Scientist: The target is a bacterial Roadblock/LAMTOR2 domain-containing protein.

Target sequence: MNVAKLNAAVEGLKTNLGECLLSTAIAMNIDGQSIAGFNANAKFAALIVKVINIINDAAKISGLPQIGRYATFDLQNDRVLVVLPLGEYIWGILLDSTKTQMGLLLNIEIPAAIDAFADAIS

Starting binder: SLSDLIRKLFRDLPKYLKEALERAKAAGREPSDEELIRRALKLALEDLRGGEASDEEAERAFEEWKREEPEVFEHARGIVRRFLASQ

Colleague: The structures and binding changes we discuss are all computational predictions, not observations.

Scientist: The first round makes S86E in the binder's helix 4. What happens?

Colleague: Predicted binding is much weaker, so the starting design remains the current lead. S86 has no lasting contact with the target, yet with glutamate there the binder cannot be placed reliably. Added negative charge may be unwelcome near an acidic site, but the contacts don't explain the loss.

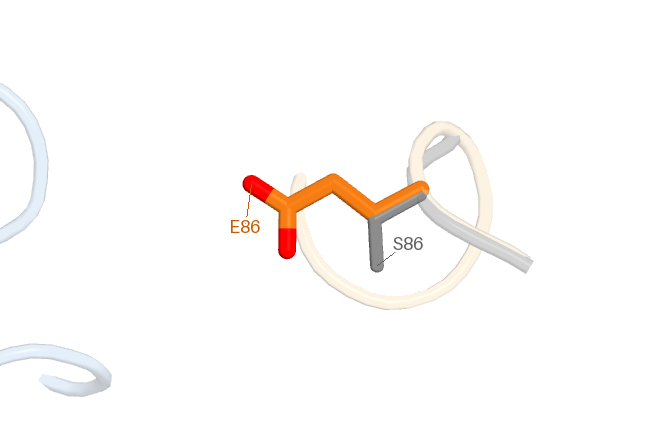
S86E is overlaid on the earlier pose, with the old side chain gray and the new one orange; target residues, blue in close-ups, are too distant to appear. The close-ups each come from a single predicted structure, whose polar contacts are dashed; the discussion ignores those that don't recur across predictions.

Scientist: What about P14R in helix 1, together with R29K in a loop?

Colleague: Predicted binding is much stronger, and both substitutions enter the current lead. The binder's P14 rests against the target's G12 and T15. Arginine lies against E11 and T15 instead and gives T15 a hydrogen bond, which proline cannot donate. It also generally suits a helix better. Binder position 29 makes no stable contact either way, so P14R is the likelier cause, though this round doesn't separate the two.

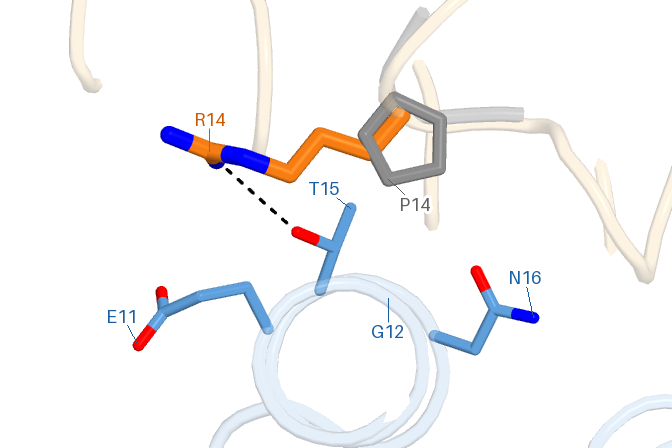
P14R is shown with target residues E11, G12, T15 and N16.

Scientist: How do F10L and L13Y fare, both in helix 1?

Colleague: The pair is far inferior by the score and is dropped. The binder's F10 packs against the target's I108 and makes a backbone hydrogen bond to N16, which the binder's L13 only grazes. The variant has no dependable bound arrangement. Losing a ring at one position or adding one at the other could be responsible.

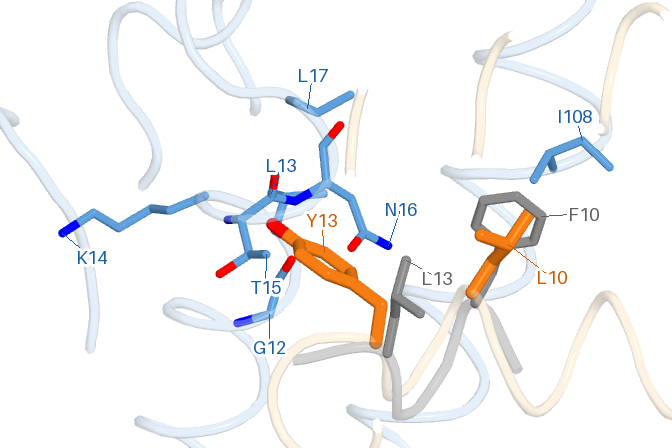
F10L and L13Y are overlaid on the earlier pose, near target residues including T15, N16 and I108.

Scientist: And R14G with R23Y, also in helix 1?

Colleague: Predicted binding is weaker, so neither is kept. Glycine has no side chain to replace the arginine's packing on the target's E11 or its hydrogen bond to T15, and it merely brushes T15. The binder's H75 also loses its packing against the target's E109. Binder position 23 stays out of steady contact, which suggests that losing R14 is the main cost, although the substitutions come together.

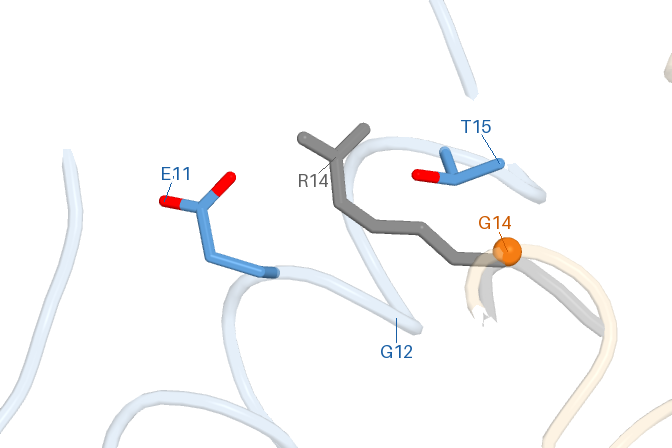
R14G is shown with target residues E11, G12 and T15.

Scientist: What does R82H do in helix 4?

Colleague: It makes predicted binding far weaker, and R82 stays. That arginine hydrogen-bonds to the target's backbone at T15 and N16, at the end of a helix, where exposed carbonyls typically welcome a positively charged donor. With histidine, no convincing complex emerges. The shorter, mostly neutral side chain probably cannot make the same bonds.

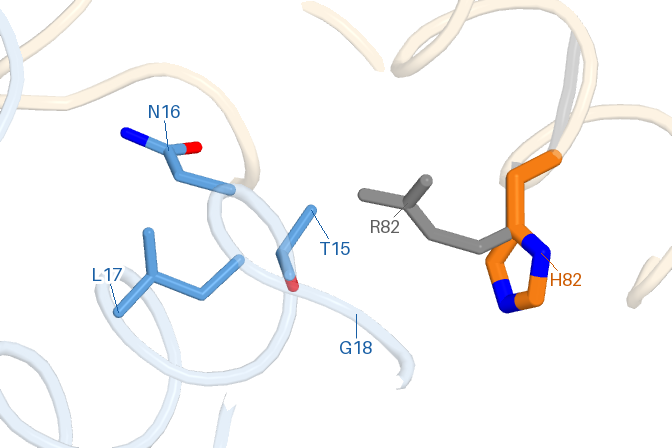
R82H is overlaid on the earlier pose beside target residues T15, N16, L17 and G18.

Scientist: How does V72W, in the same helix, compare with the current lead?

Colleague: By the score it is far inferior, and it is discarded. The binder's V72 makes a compact hydrophobic contact with the target's I108, whereas the tryptophan variant's placement is uncertain. Tryptophan is hydrophobic too, so I would infer that its bulk is the problem.

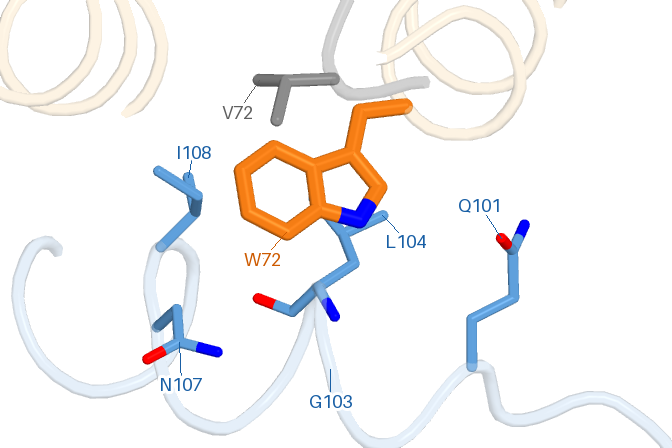
V72W is shown with target residues Q101, G103, L104, N107 and I108.

Scientist: What comes of K8R in helix 1?

Colleague: Predicted binding is stronger, and R8 joins R14 and K29 in the current lead. Neither lysine nor arginine holds a steady contact with the target here, and the charge is unchanged. Arginine might support the binder's helix better, but the contacts offer no explanation.

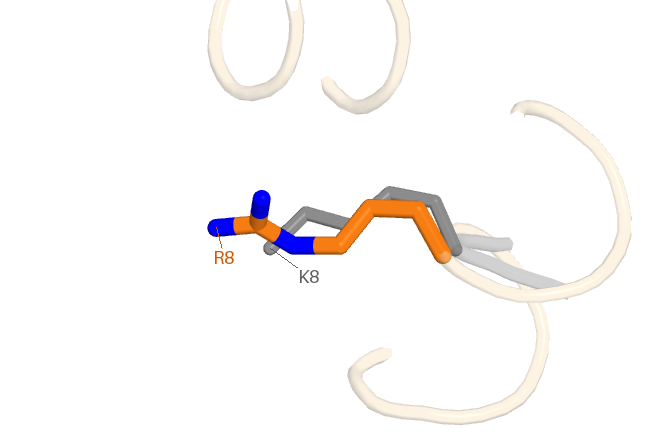
K8R is shown with no target residue near enough to draw.

Scientist: What happens with F10L on its own?

Colleague: Predicted binding is much weaker, so F10 is retained. The binder again has no reliable placement, showing that this substitution is damaging even without L13Y. Leucine can in principle make the same backbone hydrogen bond to the target's N16, so the likely loss is the fit of the broad, flat ring against I108.

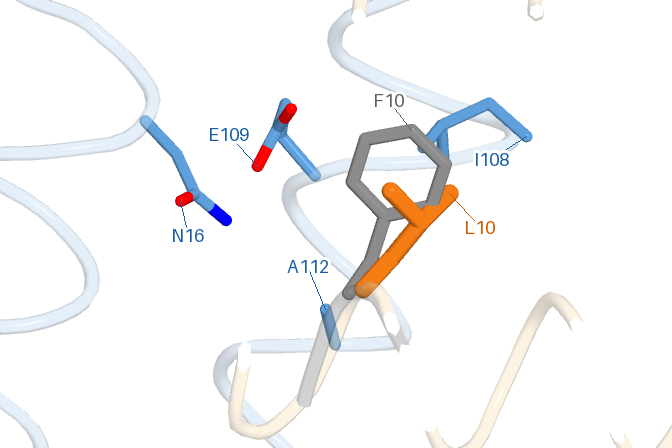
F10L is overlaid on the earlier pose with target residues N16, I108, E109 and A112.

Scientist: This round combines R11N in helix 1 with H75W in helix 4. What is the result?

Colleague: It is far inferior by the score, and neither carries forward. The binder's R11 lies across the target's D115, A116 and D119, forming a salt bridge with D119. Its H75 sits against the target's L104 and hydrogen-bonds to E109. The variant gives no trustworthy complex. Asparagine lacks arginine's charge and reach, while tryptophan may crowd its neighbours, but either could account for the result.

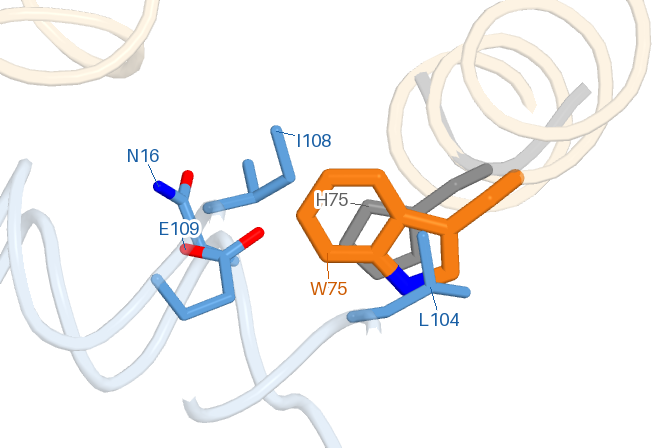
H75W is overlaid on the earlier pose with target residues N16, L104, I108 and E109.

Scientist: And H75Y alone?

Colleague: That is superior by the score and becomes the current lead. Like histidine, tyrosine touches the target's L104 and hydrogen-bonds to E109, but it also packs against E109, which histidine does not do in the preceding lead. A ring tipped with a hydroxyl seems well matched to a spot where a hydrophobic side chain adjoins a carboxylate.

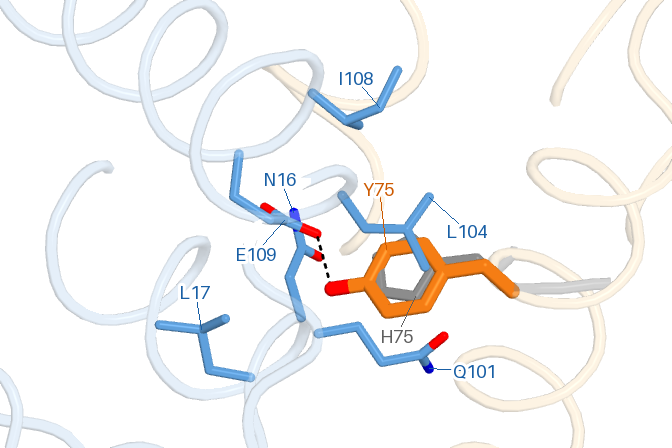
H75Y is shown among target residues including L104, I108 and E109.

Scientist: What about R11W in helix 1 with V72F in helix 4?

Colleague: Predicted binding becomes far weaker, and both are rejected. There is no credible bound structure from which to read new contacts. Tryptophan cannot replace the salt bridge from the binder's R11 to the target's D119, and phenylalanine may be too large where V72 meets the target's I108. That would agree with V72W, but the effects aren't separated here.

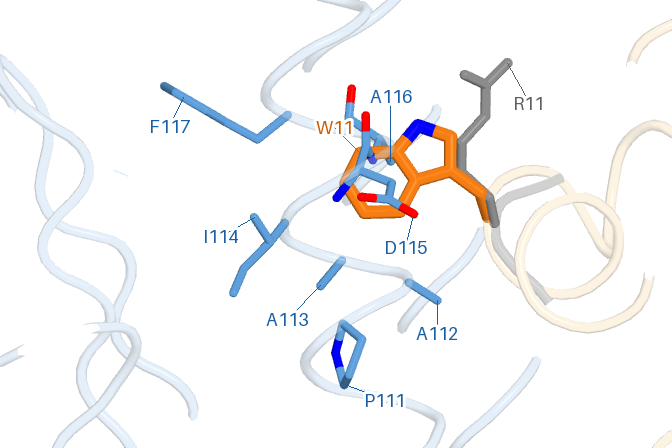
R11W is overlaid on the earlier pose near target residues including A112, D115 and A116.

Scientist: How does I79Q in helix 4 turn out?

Colleague: It is much inferior by the score, so I79 stays. Isoleucine packs against the target's T15 and N16, and glutamine trades that for a hydrogen bond to the N16 backbone. Elsewhere, the binder's R7 gains contact with the target's P111, but its R14 loses both the packing on E11 and the hydrogen bond to T15. The new contacts apparently cannot repay those losses, perhaps partly because a polar amide must shed water to enter the interface.

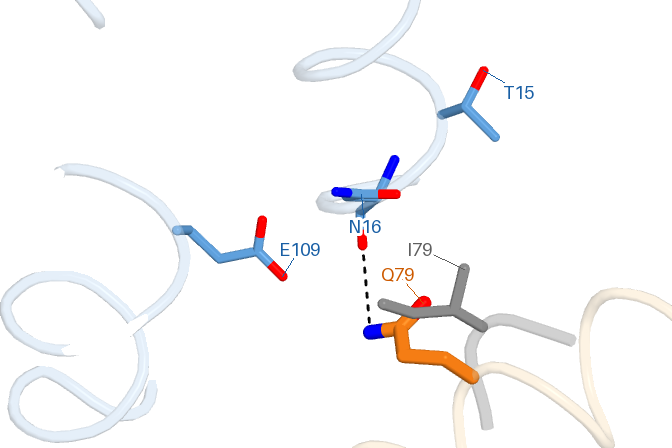
I79Q is shown with target residues T15, N16 and E109.

Scientist: What does R11K do in helix 1?

Colleague: Predicted binding is essentially unchanged, and the current lead keeps R11. Lysine preserves the packing against the target's D115, A116 and D119, along with the D119 salt bridge. The binder's D12 also comes near the like-charged D119, with no clear net penalty. A long, positive side chain of either kind appears sufficient.

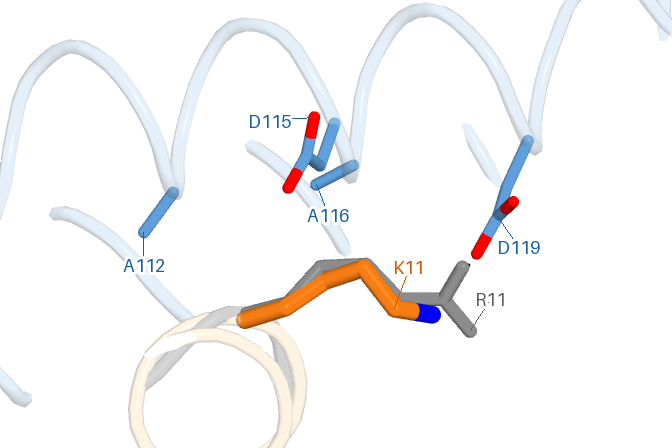
R11K is shown with target residues A112, D115, A116 and D119.

Scientist: And R7K in helix 1, paired with Y75Q in helix 4?

Colleague: Together they give much weaker predicted binding and are set aside. The binder's R7 rests on the target's D115 and forms a salt bridge with it, while its Y75 engages L104 and E109. How the variant would sit on the target is unresolved. Lysine keeps the charge whereas glutamine gives up the ring, so I suspect Y75Q, but R7K cannot be cleared.

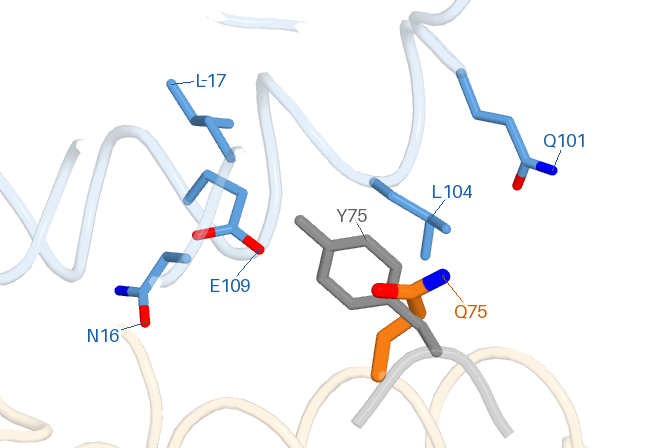
Y75Q is shown with target residues N16, L17, Q101, L104 and E109.

Scientist: What is the effect of F10Y in helix 1?

Colleague: The variant is far inferior by the score, and F10 remains. Tyrosine keeps both the backbone hydrogen bond to the target's N16 and the packing on I108, but the binder's R82 loses its bond to the target's T15 backbone. The added hydroxyl may be poorly accommodated and shift the interface, though the contacts only partly explain so large a drop.

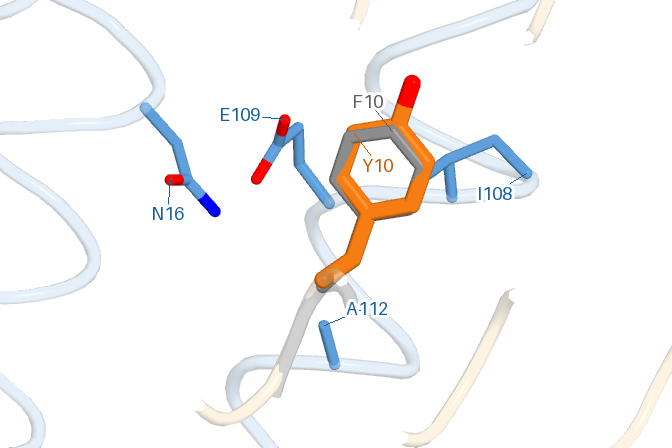
F10Y is shown with target residues N16, I108, E109 and A112.

Scientist: How about I79V with R82T, both in helix 4?

Colleague: Predicted binding is far weaker, leaving the current lead as it is. The binder's I79 packs against the target's T15 and N16 while its R82 bonds to their backbone. With both shortened, the binder finds no well-defined position. Threonine probably cannot reach that backbone, consistent with R82H, but valine's share of the loss is unknown.

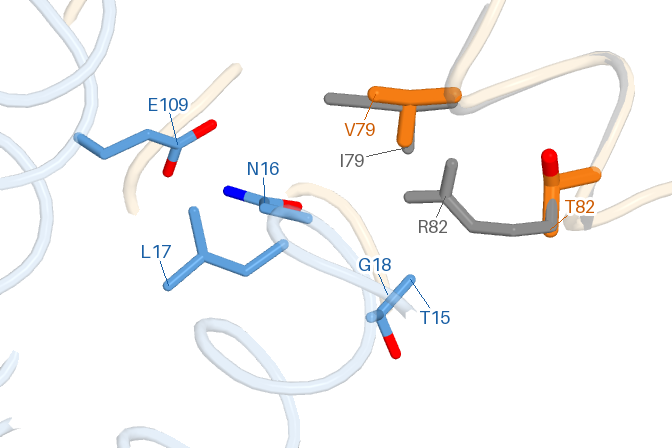
I79V and R82T are overlaid on the earlier pose with target residues T15, N16, L17, G18 and E109.

Scientist: Which design is best overall?

Colleague: The one carrying K8R, P14R, R29K and H75Y. Its predicted binding is much stronger than the starting binder's, and its interface is modelled with confidence.

Final binder: SLSDLIRRLFRDLRKYLKEALERAKAAGKEPSDEELIRRALKLALEDLRGGEASDEEAERAFEEWKREEPEVFEYARGIVRRFLASQ

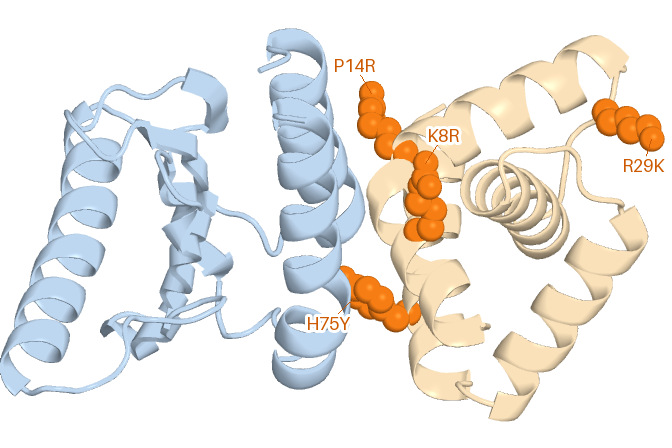
The whole final complex shows the target in pale blue and the binder in pale orange, with side chains that differ from the start as orange spheres.

Scientist: So what does this target want from a binder?

Colleague: The predictions favor an interface carried by the binder's helices 1 and 4. Long, positive side chains at binder positions 7 and 11 pair with the target's D115 and D119, and lysine serves about as well as arginine at 11. Around the target's T15 and N16, they favor arginine at binder position 14 for packing and hydrogen bonding, isoleucine at 79 for packing, and arginine at 82 to reach the backbone.

The target's I108 is best met by the binder's F10 and compact V72, and its L104 and E109 by tyrosine at binder position 75, which both packs and hydrogen-bonds. Arginine is also favored at binder position 8, without a clear contact to explain it.

On the binder, the predictions argue against leucine or tyrosine at 10, a bulky ring at 72, glutamine at 79, a shorter side chain at 82 and glutamate at 86. Removing the charge at 11, the side chain at 14 or the ring at 75 also looks unfavorable, though that evidence comes only from paired substitutions.